# Mutating a nanobody against a Bacillota effector-binding domain

The target was an effector-binding domain-containing protein from Bacillota, or possibly one domain of it. The site spanned helices, strands and loops, with a mixture of nonpolar, polar and charged side chains.

Target sequence: MNYQCKIIDEKVTHHVLVIKRTTTIKEMPKVLSECYSRIKGYLNGINEIPVGAPFVAFHNNDVEKLEIEVGMTVRKKIKGHKDIMARDIPGGKKVSCVHVGTYEEIEPNHDTIRRWMEEHNYKPKGVSYEFYVDDPLETVEGEIQTKVVFPLEQEVQ

Starting nanobody (VHH): QVQLVESGGGLVQPGGSLRLSCAASGFFFGLYTMGWYRQAPGKQRELVARFNPRGSTNYADSVKGRFTISGDNAKNTVYLQMNSLKPEDTAVYYCNAFLRPSALFGVSTDYWGQGTQVTVSS

Structure prediction before any mutation:
Amino acid sequence: MNYQCKIIDEKVTHHVLVIKRTTTIKEMPKVLSECYSRIKGYLNGINEIPVGAPFVAFHNNDVEKLEIEVGMTVRKKIKGHKDIMARDIPGGKKVSCVHVGTYEEIEPNHDTIRRWMEEHNYKPKGVSYEFYVDDPLETVEGEIQTKVVFPLEQEVQ
Amino acid sequence: QVQLVESGGGLVQPGGSLRLSCAASGFFFGLYTMGWYRQAPGKQRELVARFNPRGSTNYADSVKGRFTISGDNAKNTVYLQMNSLKPEDTAVYYCNAFLRPSALFGVSTDYWGQGTQVTVSS
């Protein structure tokens, strides 16, 4: 497994602004660019700045018809505008996987992490998050940090 | 939208030099490798040089020591410095970006520029 996965228990709720889209994996770079530009423009217009890394929430895994939310975290609750929607990412137990490596070393994929969760008896809620922590063009020595988070269902004992 | 625009081709004498540029436009989220390929008439497209921003480079044997690939991260631009040019270097040179838009999904896509002609003749 190329990802270092661990269980975390987040104590805080994160406030986010998101834009919902349906896209293909091939078109995703264009969709993300357009959506982040719009969210940044909205925030600038109200004198706010996003915090942390930009992210995508995936609501399915069909690469030909991905249902995503393109988003940014904000410091406080901010009212939405048009198709920019405000919501929260709740705290709680999550699987957090971080990969640091080269382009050719970027594994595992969704299926590998899902299998890892099954082997450890973790039950994801069905949404996953990918945080773009490092830009490959700006990463020194090729250490690319990509963070993937899977919120979990409550454990059944 | 991801687009690749090459420039800097032209006609040059043997022993001369040219510098090709490839500007990438669009907002990238994902992982990519950029490079230069060339295609002479009647031949298959071949790798010339490949650049990963981490400093990983790969050159075809026929161009080692003569060509240098480099990048400008601030401009999303990759360069190919071609020195000691030979008639055998005559080809259309294509910029390529290989992208993996998401770490979670293993689908990869190549993007290609339109190509720029390099002609080396007496």

All structures and changes in binding described here were computed, not measured. Numbering is sequential along each chain and follows no antibody scheme, and residues belong to the binder unless assigned to the target. The starting design could not be placed reliably on the target.

## Round 1: F29M

With F29M, the binder was expected to bind about as tightly as the starting design, which was retained. The flexible methionine that replaced the aromatic ring in CDR1 found no consistent partner on the target.

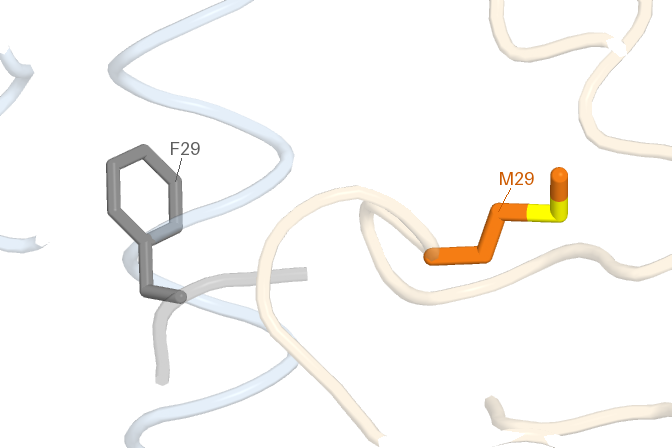
F29M, with the old binder overlaid on the new pose, the old side chain gray and the new one orange; target residues, blue in close-ups, are too distant to appear. In every panel, a dashed line is a polar contact in that particular model; the discussion ignores those that don't recur across predictions.

## Round 2: F29Q

F29Q likely made the nanobody a tighter binder than the starting design, according to the prediction, and was carried forward. The CDR1 glutamine rested against target L32 and Y36. Its polar amide may have suited a partly exposed position better than phenylalanine or methionine did in this design.

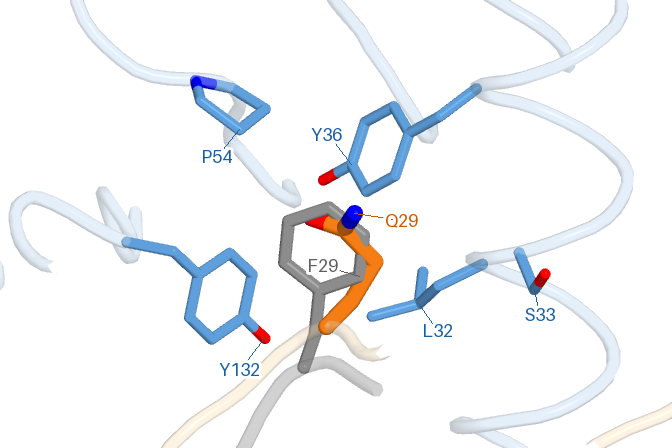
F29Q with target L32, S33, Y36, P54 and Y132.

## Round 3: Y32I, R54K, P101I and F105Y

Against the target, the Y32I/R54K/P101I/F105Y form was predicted to perform on a par with the best design so far, and was not kept. The pose shifted, and position 32 in CDR1 moved from target P136 to Y103 and I106. In CDR2, K54 still touched target G142 but lacked the earlier backbone hydrogen bond. In CDR3, I101 preserved proline's contacts, while Y105 lost target N61 and L66. Gains and losses may have cancelled.

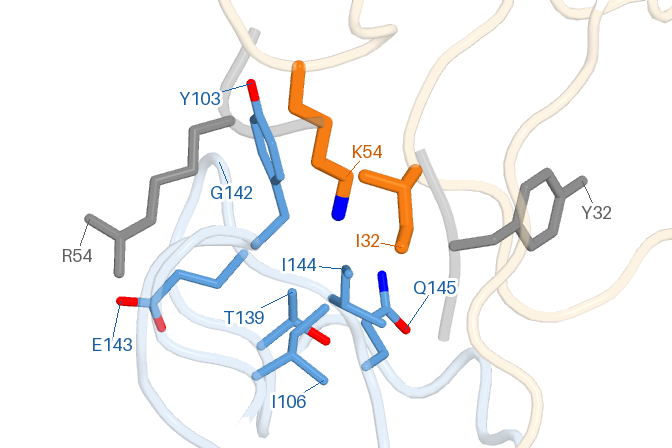
R54K and Y32I with target Y103, I106, G142 and I144.

## Round 4: Y111S

With Y111S, the binder was expected to bind less tightly, and tyrosine stayed. This CDR3 residue had only grazed target P29, yet the variant had no dependable pose. So slight a contact did not explain the loss.

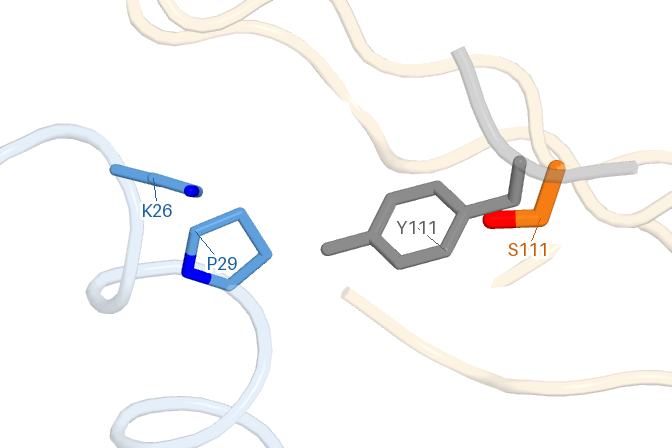
Y111S with target K26 and P29.

## Round 5: Y32R and F105V

Y32R with F105V gave a predicted looser binder than the best design so far, and both were dropped. Y32 had touched target P136, and F105 had nestled among target I25, F58, N61, V63 and L66. The variant's placement was uncertain. Valine may have been too short for that mostly nonpolar patch, although the new charge at position 32 could also have been responsible.

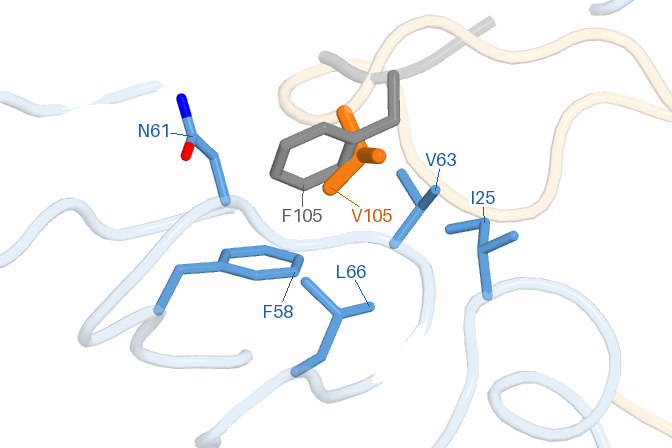
F105V with target I25, F58, N61, V63 and L66.

## Round 6: N52D and S102G

The N52D/S102G form was predicted to perform worse than the best design so far and was set aside. N52 in CDR2 had brushed target T102, and S102 in CDR3 had hydrogen-bonded to target E130. No reliable pose remained, perhaps because glycine lacks a hydroxyl or because aspartate added negative charge near an acidic surface.

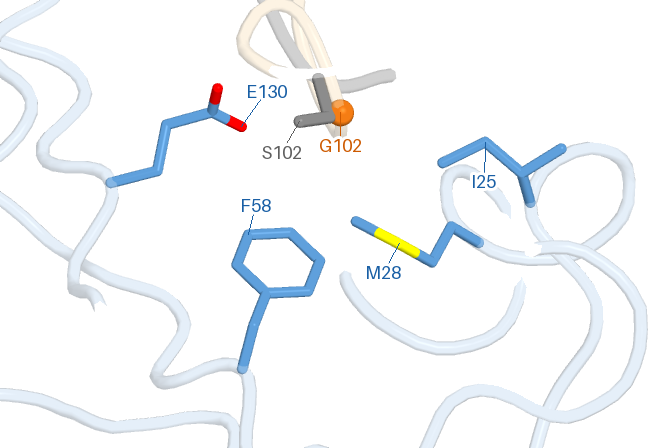
S102G with target I25, M28, F58 and E130.

## Round 7: Y32F and R100H

With Y32F and R100H, the binder was expected to bind less tightly, and neither was kept. Y32 had met target P136, while R100 in CDR3 had lain along target Y103 and I106, with a hydrogen bond to each. The pose became uncertain. Histidine may have lacked arginine's reach, but the loss of the tyrosine hydroxyl was not tested separately.

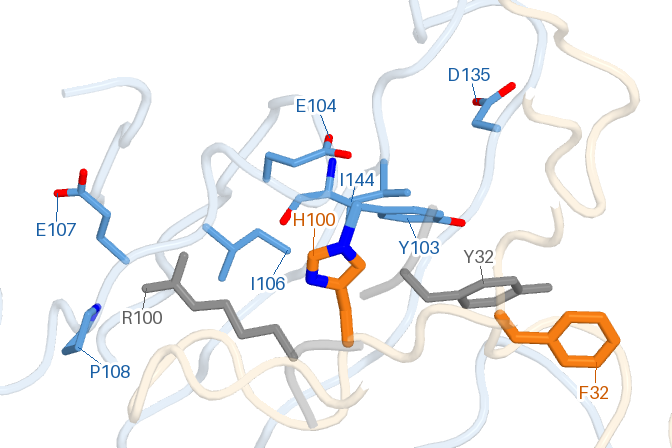
R100H and Y32F with target Y103, E104, I106, D135 and I144.

## Round 8: P101Y and T109V

P101Y and T109V together made the nanobody a far tighter binder in the prediction, and both were carried forward in CDR3. Y101 kept proline's contacts with target M28, P29 and Y132, and also packed against target I25 and hydrogen-bonded to its backbone. V109 reached target P29, whereas threonine had had no regular partner. Both plausibly covered more of this nonpolar helical surface.

As the pose shifted, F28 gained target S37 and K40, R100 bonded to the backbone of target T102, and L99 left target P29.

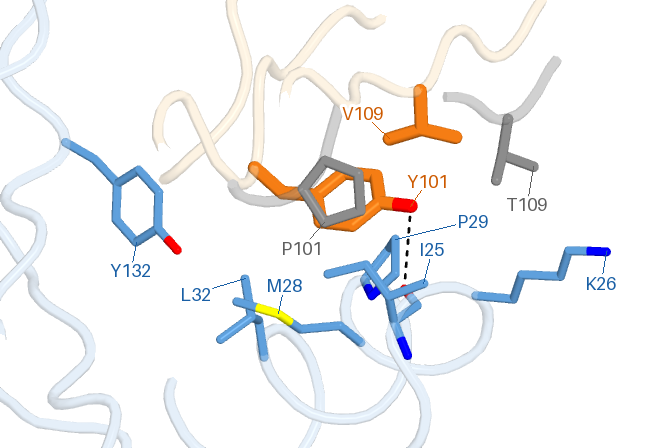
P101Y and T109V with target I25, M28, P29, L32 and Y132.

## Round 9: F105Y and V109G

Against the target, the F105Y/V109G form was predicted to perform far worse than the best design so far, and was discarded. Y105 lost target N61, G109 lost target P29, and contacts of F28, F98 and L104 also lapsed. Because Y105 had been tolerated in round 3, removing valine was the likelier cause, although the surrounding sequences differed.

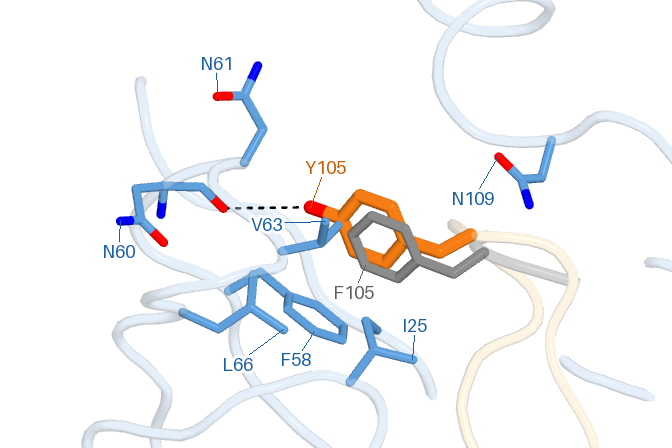
F105Y with target I25, F58, N61, V63 and L66.

## Round 10: F28I, T33S, F98I and G106Y

With F28I, T33S, F98I and G106Y, the binder was expected to bind far less tightly, and none was kept. In CDR1, F28 had lain against target S33, Y36, S37, K40 and M72, while T33 had no lasting contact. In CDR3, F98 had met target Y103 and I144, and G106 had skimmed target I106 to P108. The variant could not be placed reliably, possibly through loss of either ring or crowding at position 106.

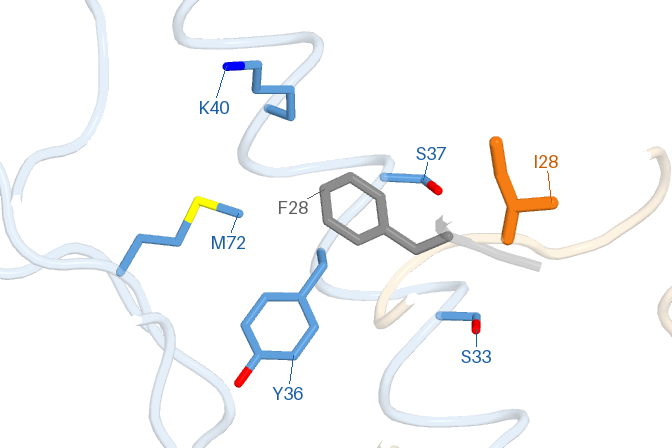
F28I overlaid on the earlier design's pose, with target S33, Y36, S37, K40 and M72.

## Round 11: G30E

G30E was predicted to make the nanobody a far looser binder than the best design so far, and was set aside. The CDR1 glycine had made no persistent contact, and the variant had no settled pose, so contacts offered no explanation. Glycine's backbone freedom may have mattered with the neighbouring residues then present.

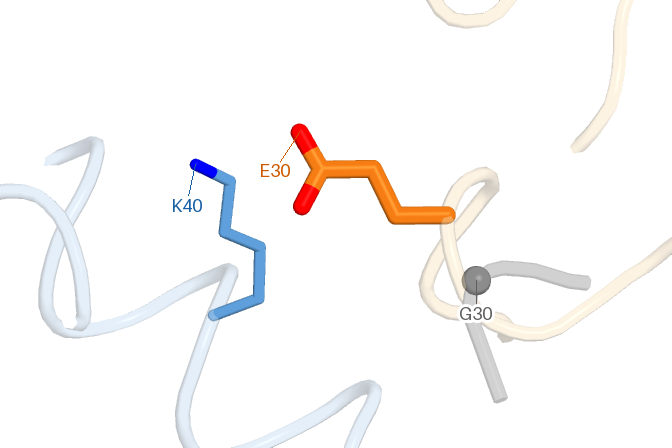
G30E with target K40.

## Round 12: G106F

The G106F form performed far worse than the best design so far in the prediction, and glycine stayed. Where G106 had skimmed target I106, E107 and P108, phenylalanine met target Y3 in a shifted pose. F28 lost its backbone hydrogen bond to target S33 and its contact with target S37, and F98 lost target I144. The earlier arrangement probably had no room for a ring.

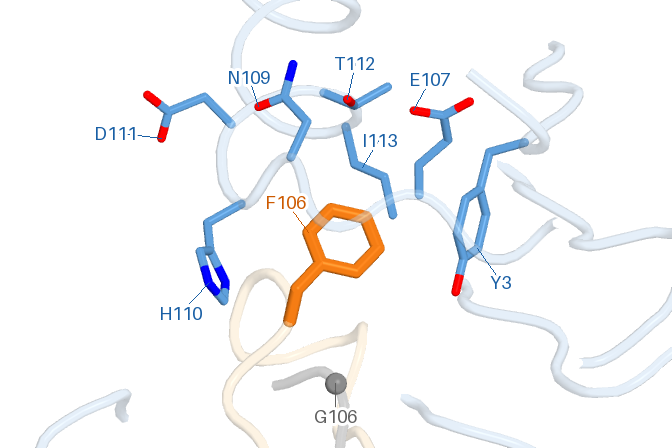
G106F with target Y3, E107, N109, H110 and I113.

## Round 13: R50S

With R50S, the binder was expected to bind far less tightly, and arginine was retained. This CDR2 residue had only brushed target G142, too little to explain why the variant lacked a dependable pose. Its positive charge may have complemented nearby target glutamates.

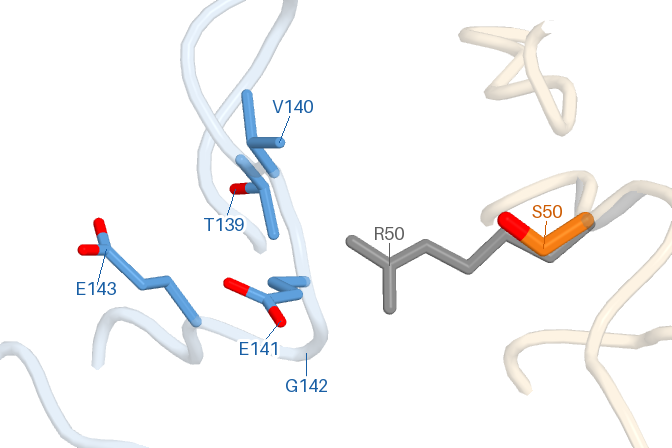
R50S overlaid on the earlier design's pose, with target T139 to E143.

## Round 14: F28E and L104W

F28E with L104W gave a predicted far looser binder than the best design so far, and both were dropped. F28 had covered the helix around target Y36. L104 in CDR3 had packed against target H110, V148 and F150, with a backbone hydrogen bond to target N109. No reliable pose remained. Burying a carboxylate or forcing an indole into leucine's space could each have been costly.

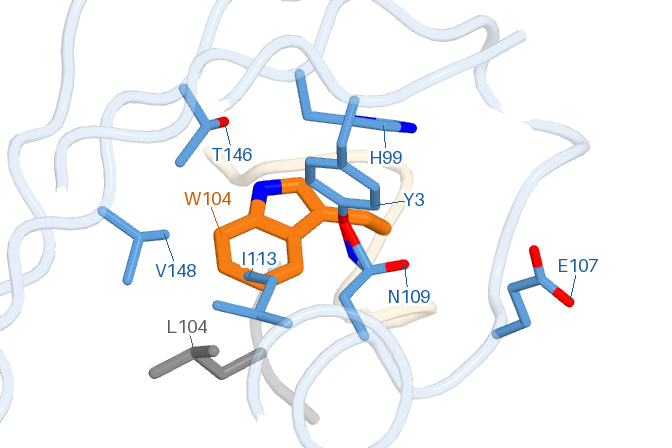
L104W overlaid on the earlier design's pose, with target H99, N109, I113, T146 and V148.

## Round 15: R54S

Against the target, the R54S form was predicted to perform better than the best design so far, and replaced it. By this stage R54 in CDR2 lay against target D134. Serine kept that contact and added a hydrogen bond, while N58 reached target E141. A short hydroxyl side chain apparently fitted here better than a long cation, despite the acidic partner.

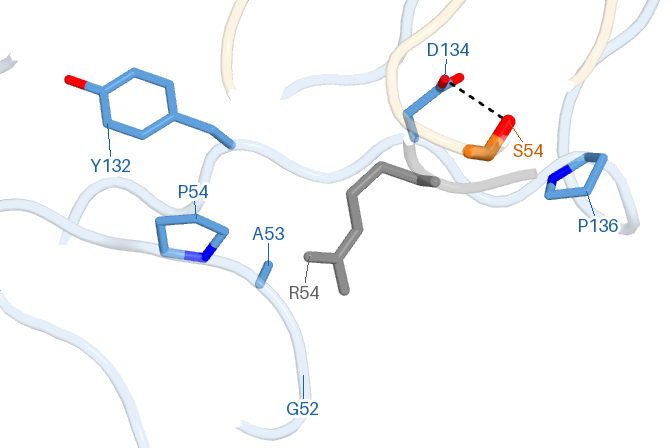
R54S with target P54, Y132, D134 and P136.

## Round 16: Q29F, G30E, L31I and L99F

With Q29F, G30E, L31I and L99F, the binder was expected to bind more tightly, and all four were carried forward. In CDR1, Q29 no longer had a stable contact, and phenylalanine gained none. E30 formed a salt bridge with target K40, where glycine had no partner. I31 kept target Y36 and P54 but gave up target L32 and Y132. Both were taken up by F99 in CDR3, where leucine had only grazed target Y132.

This repacking may have accommodated G30E, which had been strongly unfavorable alone, but S54 was also new since then and no single mutation could be credited.

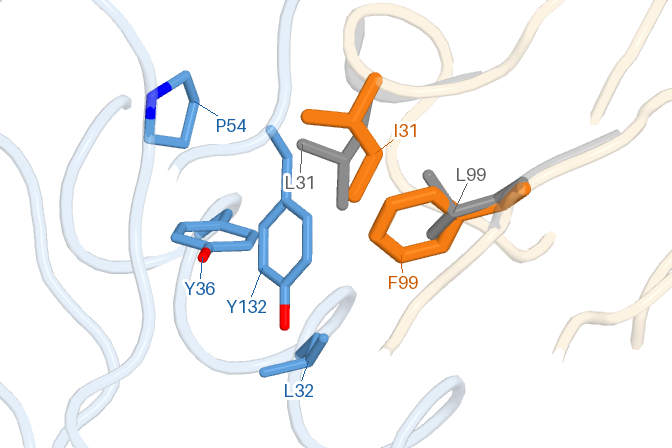
L31I and L99F with target L32, Y36, P54 and Y132.

## Round 17: Y59F and F105L

Y59F and F105L left predicted binding neither tighter nor looser than in the best design so far, and were not kept. Either ring at position 59 in CDR2 only brushed target E141. L105 held target I25, V63 and L66 but lost target F58 and N61, and R100 lost a hydrogen bond to target H99. Leucine seemingly supplied enough nonpolar surface.

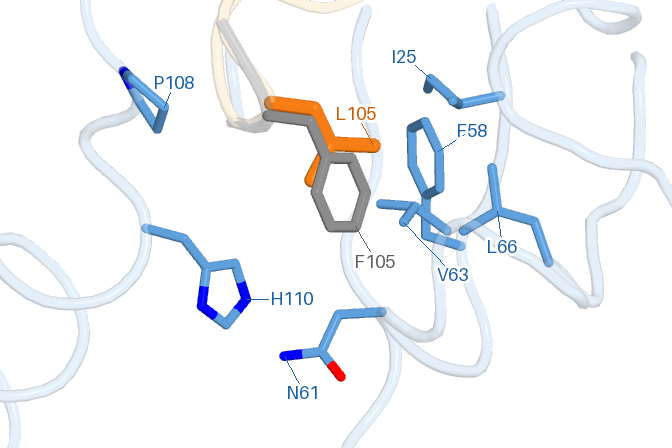
F105L with target I25, F58, N61, V63 and L66.

## Round 18: N52W and F105M

The N52W/F105M form was predicted to perform on a par with the best design so far, which stayed unchanged. W52 traded asparagine's hydrogen bond to target Y103 for packing against target D134, P136 and G142. M105 kept target I25, F58 and N61 but lost target V63 and L66. The added packing in CDR2 may have offset the losses.

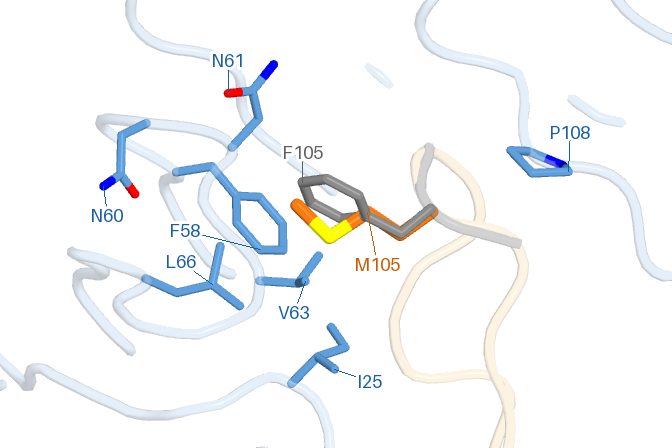
F105M with target I25, F58, N61, V63 and L66.

## The final design

The best design overall came from round 16 and was predicted to bind far more tightly than the start. It carried G30E, L31I, R54S, L99F, P101Y and T109V, with position 29 back to phenylalanine, and its interface was modelled with confidence.

Final sequence: QVQLVESGGGLVQPGGSLRLSCAASGFFFEIYTMGWYRQAPGKQRELVARFNPSGSTNYADSVKGRFTISGDNAKNTVYLQMNSLKPEDTAVYYCNAFFRYSALFGVSVDYWGQGTQVTVSS

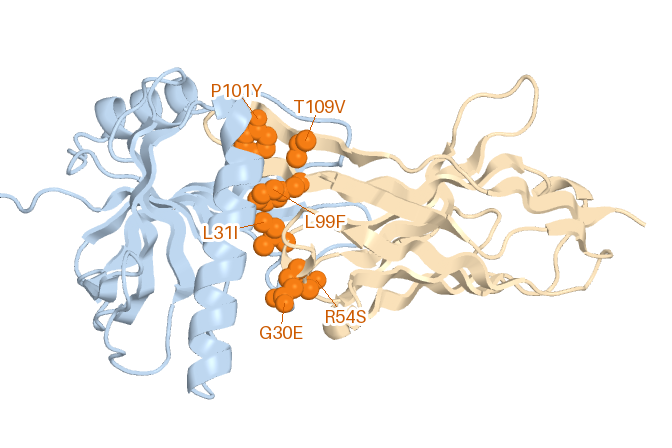
The final complex, with the target pale blue, the binder pale orange and side chains that differ from the start as orange spheres.

## What the predictions favored

The predictions favored a largely nonpolar CDR3 secured by hydrogen bonds. Y101 and V109 covered the target helix from I25 to P29, F99 met target L32 and Y132, and F98 met target Y103 and I144. L104 packed against target H110 and V148. Position 105 suited a sizeable nonpolar side chain, with leucine and methionine tolerated in paired mutations. Hydrogen bonds ran from R100 to target H99 and T102, and from S102 and the adjoining backbone to target E130.

In CDR1, the favored arrangement placed aromatic F28 and aliphatic I31 against target Y36. Acidic E30 paired with target K40, but was accepted only alongside other mutations. In CDR2, the predictions favored a small polar residue at 54 and arginine at 50, which in the final design touched target Y103 and formed a salt bridge with target E104.

The clearest changes to avoid were a bulky ring at 106 and serine in place of R50 or Y111. Variants replacing F28, F98, R100, S102, L104 or V109, or carrying valine at 105, also had weaker predicted binding, although none of these changes was tested alone.